Biochemist: The target is an aromatic ring hydroxylase, or possibly one domain of it: MMVSKETVMEQLKEIIDPEVGVNIVDMGLIYEVKIEEENVDVEMTLTSPSCPAGPQLVNGSQAVVQQLDGVESVNVHVVWEPRWTPELMSEDAKDELGIF

The starting design is a 94-residue minibinder: PSDAERLQILADILQTMKEQVTVAMENMFRDARRKGLHKDERALRRGQKEAKKEVFLKHADRLKELATPEEYDDIFLKFFVAAARVFRRLLAQN

Predicted starting complex, target first:
Amino acid sequence: MMVSKETVMEQLKEIIDPEVGVNIVDMGLIYEVKIEEENVDVEMTLTSPSCPAGPQLVNGSQAVVQQLDGVESVNVHVVWEPRWTPELMSEDAKDELGIF
Amino acid sequence: PSDAERLQILADILQTMKEQVTVAMENMFRDARRKGLHKDERALRRGQKEAKKEVFLKHADRLKELATPEEYDDIFLKFFVAAARVFRRLLAQN
Repeated sequence: MMVSKETVMEQLKEIIDPEVGVNIVDMGLIYEVKIEEENVDVEMTLTSPSCPAGPQLVNGSQAVVQQLDGVESVNVHVVWEPRWTPELMSEDAKDELGIF
Repeated sequence: PSDAERLQILADILQTMKEQVTVAMENMFRDARRKGLHKDERALRRGQKEAKKEVFLKHADRLKELATPEEYDDIFLKFFVAAARVFRRLLAQN
């Protein structure tokens, strides 16, 4: 049974950016999820190239997606184009931080 | 200024902004208590957003002058994270 992109995205919400206190999906860090049968490829970014939490976020994302039924392999990789900007954050994340 | 000097100036600006937003929020909570609005969460949330905006805009032109777009966005994020923590702390003490 093939996992949906929606299910993968919901699972990724379990991963909190420790520098911000907001999950990585609401931060706008997940750019693409590609699913081919039981193989999941996640394209994500970080708030900056010097983000100290980078390895933690990548490894955590891979682990939580790997736990899903119907997932055999997971590849999570970081891209830098387009760069992250605060406008990529969800309305919920912006409200949590008081951004307007 | 050298790149190291520019980055230090940016760090100093961010620290100043954090100090200013703390004072602005303390004043906001004090004014709310004076007016009997200290238990009105909508008024408090409106006030903290106005305080954050006022402080950020005071420094925005200088930040844009000195920072790359990447550095500006990083400072933006750090400021609002820090300011949210201040608001939550003061709200808990209210």

How does it sit?

Structural biologist: The structures and outcomes here are all computed predictions, not measurements. Binder helix 3 lays Phe76, Leu77, Phe80, Val81 and Ala84 across a largely nonpolar patch that includes the target's Val20, Trp84, Pro86, Leu97 and Ile99. Its Glu70 and Asp73 pair with target Arg83, and its Arg88 with target Glu96. From helix 2, Lys49 pairs with target Asp95, while Lys52 hydrogen-bonds to the backbone of target Leu97.

Biochemist: Does the binder mutant p.Pro69Gln hold the target more tightly?

Structural biologist: Seemingly not; its predicted grip loosens. Either residue at this helix 3 position only grazes target Arg83, so the contacts don't explain it. The starting design remains the incumbent, our best so far.

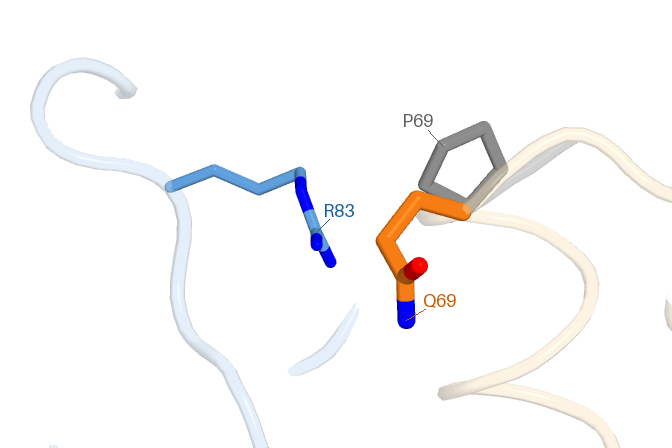
The p.Pro69Gln site and target Arg83, with the old side chain gray, the new one orange and the target blue. Here and below, any dashes link polar atoms that lie close in one sampled model; the text counts only contacts that most of the models share.

Biochemist: Is p.Asp73Ile better, worse or the same as the incumbent?

Structural biologist: Far worse, as modelled. In helix 3, Asp73 forms a salt bridge with target Arg83 and rests against Pro86. Isoleucine trades both for target Trp84, while binder Leu77 and Val81 lose target Val20 and Leu97, respectively. The missing charge and disturbed packing probably both matter.

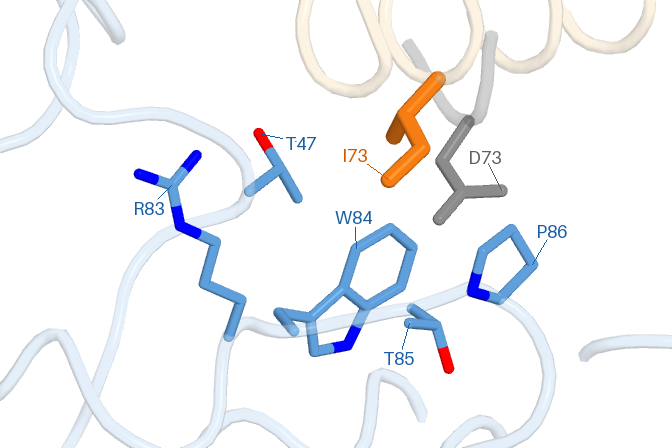
The p.Asp73Ile site with target Arg83, Trp84 and Pro86.

Biochemist: Does p.Phe76Gln improve binding, or is it a liability?

Structural biologist: Neither; it's predicted to be about neutral. The ring lies against target Pro86 and Ile99, which glutamine only brushes, so that packing seems dispensable. Phe76 stays.

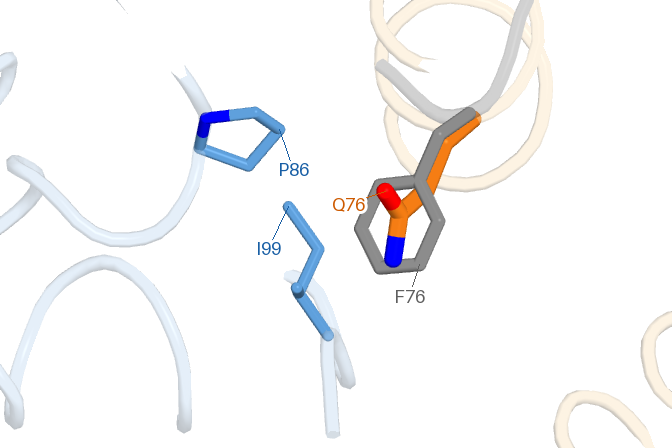
The p.Phe76Gln site with target Pro86 and Ile99.

Biochemist: Tell me whether p.Ala84Tyr leaves binding better or worse.

Structural biologist: Much worse, by prediction. Alanine sits against Leu97 in a target helix. Tyrosine keeps that contact and adds packing and a hydrogen bond with target Glu96, but binder Val81 loses Leu97. The bulky ring may wedge the surfaces apart.

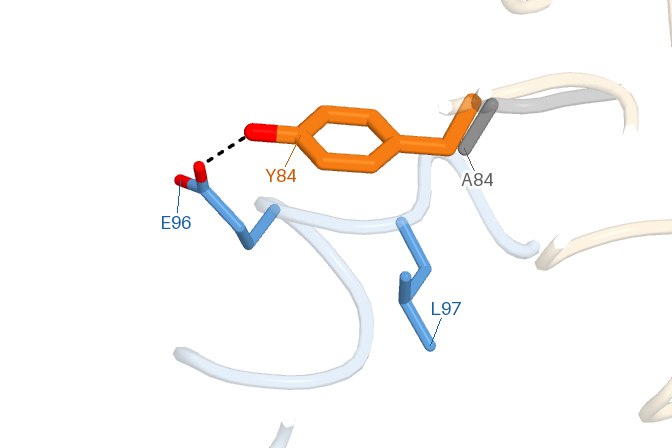
The p.Ala84Tyr site with target Glu96 and Leu97.

Biochemist: Describe the change in predicted affinity from p.Asp74Gln.

Structural biologist: Predicted affinity rises. Asp74, in helix 3, has no lasting partner, whereas glutamine hydrogen-bonds to the backbone of Thr47 in a target loop. Its longer side chain can donate a hydrogen bond, which plausibly explains the gain, even though binder Arg88 loses its bridge to target Glu96. This mutant becomes the incumbent.

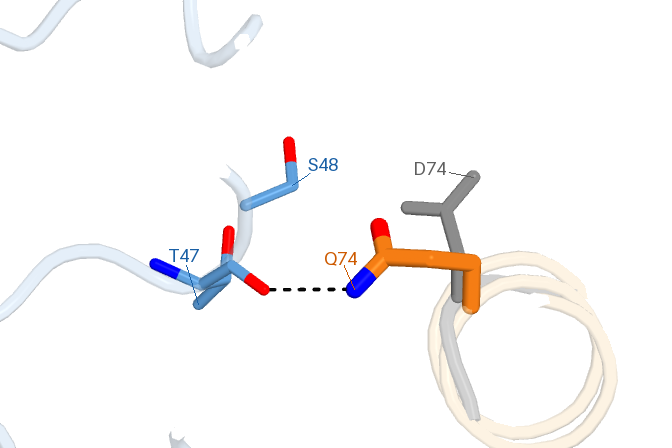
The p.Asp74Gln site with target Thr47 and Ser48.

Biochemist: What happens to binding if p.Ala84Gly is added?

Structural biologist: It's expected to go down. Glycine lacks the methyl group that meets target Leu97, and it tends to destabilize helices. Together with the tyrosine result, this suggests the position needs a side chain, but a small one.

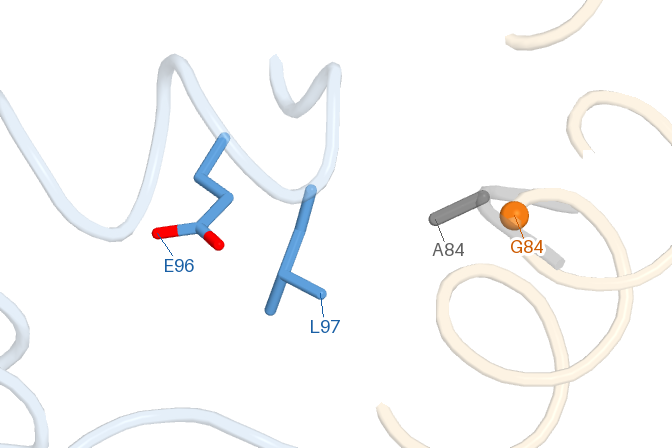
The p.Ala84Gly site with target Glu96 and Leu97.

Biochemist: Does p.Leu77Tyr hold on more tightly?

Structural biologist: Seemingly not; its modelled grip loosens sharply. Leucine nestles among target Val20, Thr47 and Trp84. Tyrosine keeps those, reaches target Met27 and hydrogen-bonds to Glu19. Binder Arg88 also regains target Glu96 and bonds to Val20's backbone. However, binder Leu57 loses target Phe100, and binder Val81 loses Val20. I infer that the larger ring shifts the fit, and the added contacts cannot compensate.

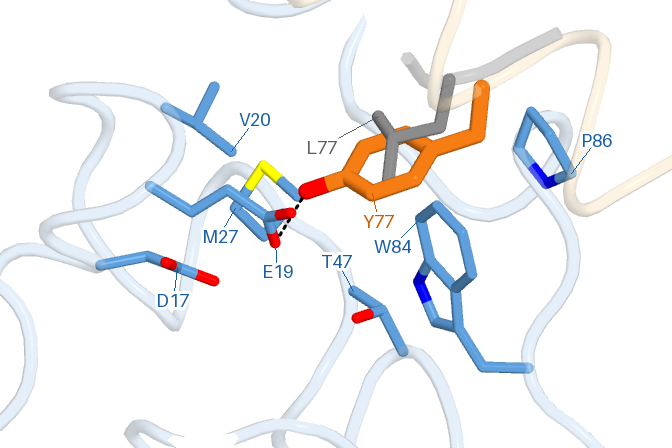
The p.Leu77Tyr site with target Glu19, Val20, Met27, Thr47 and Trp84.

Biochemist: Is p.Lys53Arg better, worse or the same?

Structural biologist: About the same, by prediction. Both long, positive side chains lean from helix 2 onto target Phe100, although binder Leu57 loses that ring in the mutant. Lys53 stays.

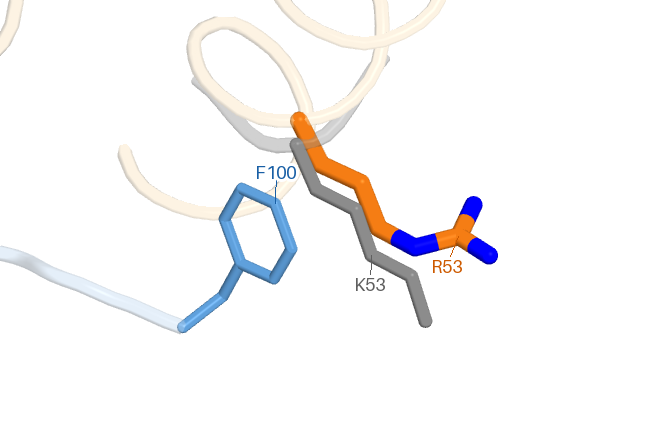
The p.Lys53Arg site with target Phe100.

Biochemist: Is p.Arg85Lys a help or a liability?

Structural biologist: Neither; computed binding is similar. Arginine, in helix 3, hydrogen-bonds to the backbone of target Glu19, while lysine finds no consistent partner. That bond apparently contributes little, and the incumbent stands.

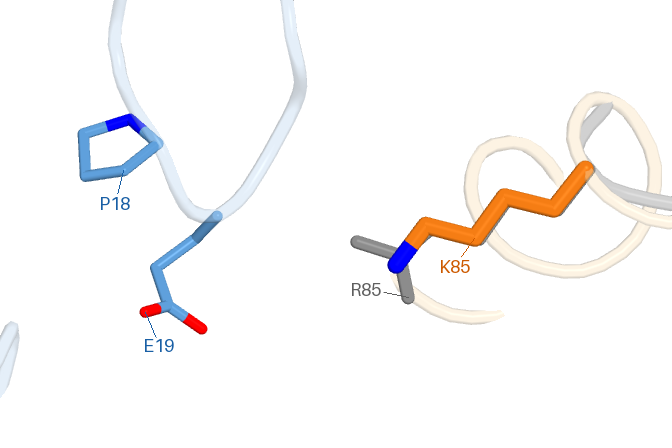
The p.Arg85Lys site with target Pro18 and Glu19.

Biochemist: Tell me whether p.Lys52Asn binds better or worse than the incumbent.

Structural biologist: Better, as predicted. Lysine bonds to the backbone of target Leu97 and lies against Gly98; asparagine bonds to Gly98's backbone instead. Binder Gln48 now meets Gly98 too, and binder Arg88 recovers its bridge to target Glu96. The shorter amide may let helix 2 settle against this loop. The replacement joins Gln74 in the new incumbent.

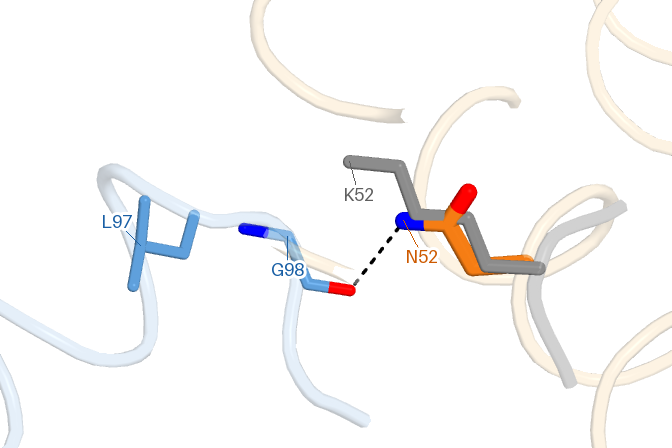
The p.Lys52Asn site with target Leu97 and Gly98.

Biochemist: How does predicted affinity change with p.Arg88His?

Structural biologist: Predicted affinity holds roughly steady. The salt bridge to target Glu96 becomes a hydrogen bond, suggesting that a full positive charge is optional here. Arg88 stays.

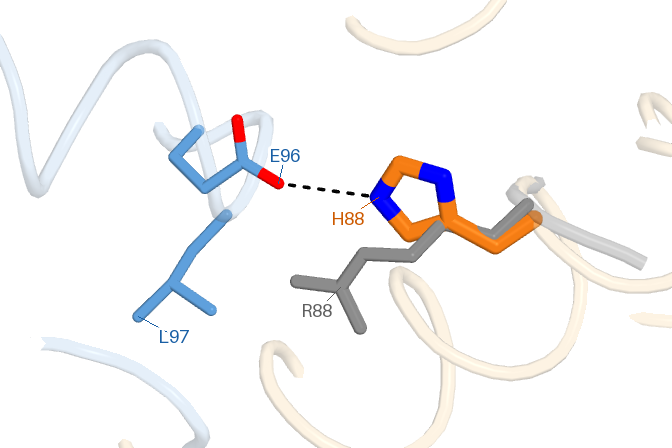
The p.Arg88His site with target Glu96 and Leu97.

Biochemist: What happens to binding with p.Asp73Tyr?

Structural biologist: It's predicted to go down. Tyrosine keeps target Pro86 and adds Thr85, but forfeits the bridge to Arg83. Binder Glu70 loses its bridge and packing with that arginine too, so the whole charged cluster comes apart.

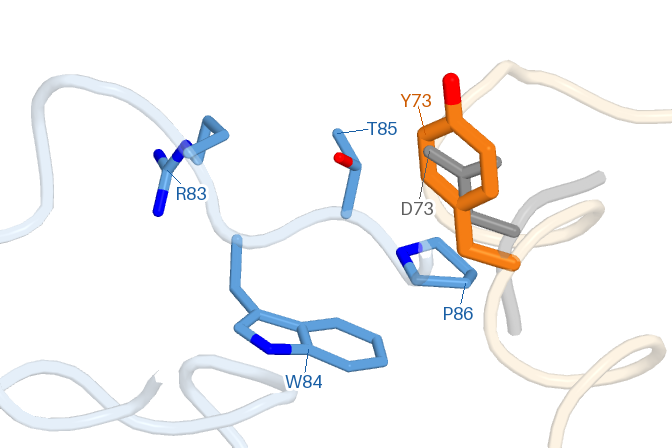
The p.Asp73Tyr site with target Arg83, Thr85 and Pro86.

Biochemist: Does p.Asp73Val hold on more tightly than the incumbent?

Structural biologist: Seemingly not; its computed grip loosens. Valine touches target Trp84 and Pro86 but cannot pair with Arg83. Binder Glu70 also loses its packing against that arginine, though binder Lys49 gains some with target Asp95. Isoleucine, tyrosine and valine all remove the negative charge, their likeliest shared drawback.

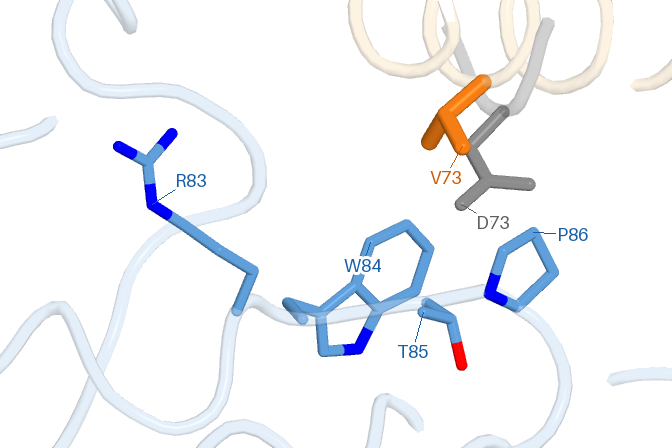
The p.Asp73Val site with target Arg83, Trp84 and Pro86.

Biochemist: Is p.Leu14Phe better, worse or the same?

Structural biologist: Much the same, as modelled. This position lies in helix 1, where neither side chain keeps in touch with the target. Leu14 stays.

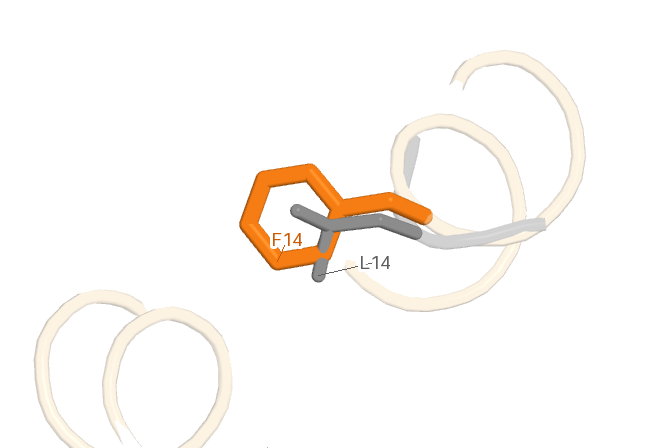
The p.Leu14Phe site, with no target residue near enough to draw.

Biochemist: Does p.Arg45Glu improve binding, or is it a liability?

Structural biologist: Neither; the prediction is roughly neutral. Arginine, in helix 2, merely skims target Asp95 and Glu96, and glutamate makes no stable contact. The position is probably too peripheral for charge reversal to matter, and Arg45 stays.

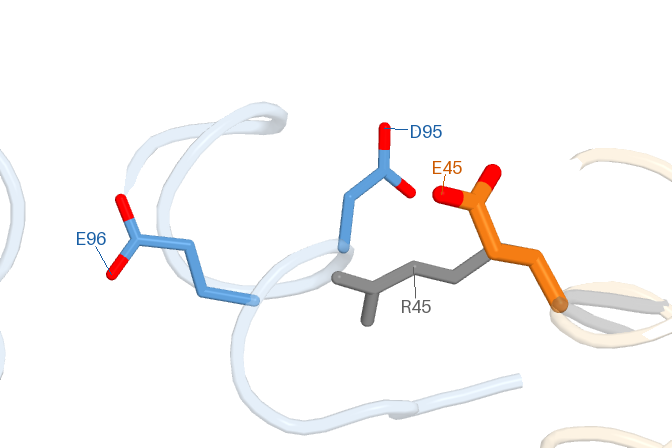
The p.Arg45Glu site with target Asp95 and Glu96.

Biochemist: Tell me whether p.Leu57Phe leaves binding better or worse.

Structural biologist: Neither; predicted binding looks about equal. Both residues reach from helix 2 to target Phe100, so either hydrophobic group seems to serve. Leu57 stays.

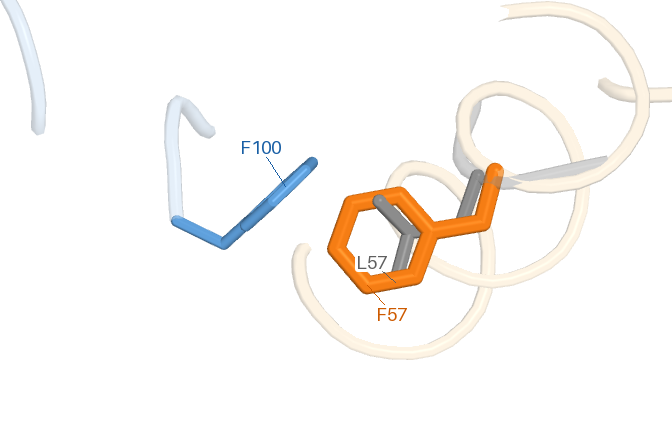
The p.Leu57Phe site with target Phe100.

Biochemist: Which design comes out best overall?

Structural biologist: The one carrying p.Lys52Asn + p.Asp74Gln, which has a confidently modelled interface and is predicted to bind far better than the start.

Its sequence is: PSDAERLQILADILQTMKEQVTVAMENMFRDARRKGLHKDERALRRGQKEANKEVFLKHADRLKELATPEEYDQIFLKFFVAAARVFRRLLAQN

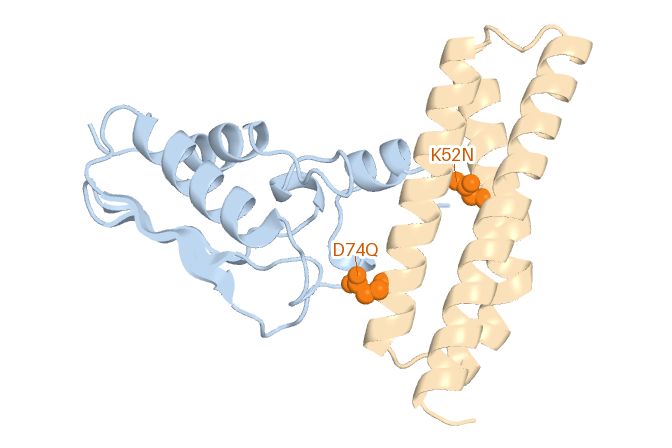
The whole final complex, with the target pale blue, the binder pale orange and binder Asn52 and Gln74 as orange spheres.

Biochemist: What does this target want from a binder?

Structural biologist: The predictions favor a closely fitted nonpolar core on helix 3: leucine at 77 against target Val20, Thr47 and Trp84, and alanine at 84 against target Leu97. Binder Phe80 and Val81 extend that core, and Lys53, Phe56 and Leu57 surround target Phe100, though no replacement tests positions 56, 80 or 81.

Around the core, they favor amides that reach the backbone of target loops, with glutamine at 74 for Thr47 and asparagine at 52 for Gly98. They also favor aspartate at 73, joining binder Glu70 against target Arg83. Binder positions 14, 45, 53, 57, 76, 85 and 88 tolerate the replacements tried.

They argue against uncharged, hydrophobic residues at 73, tyrosine at 77 or 84, glycine at 84 and glutamine at 69. Extra contacts seem worth little when they come at the expense of the core's fit.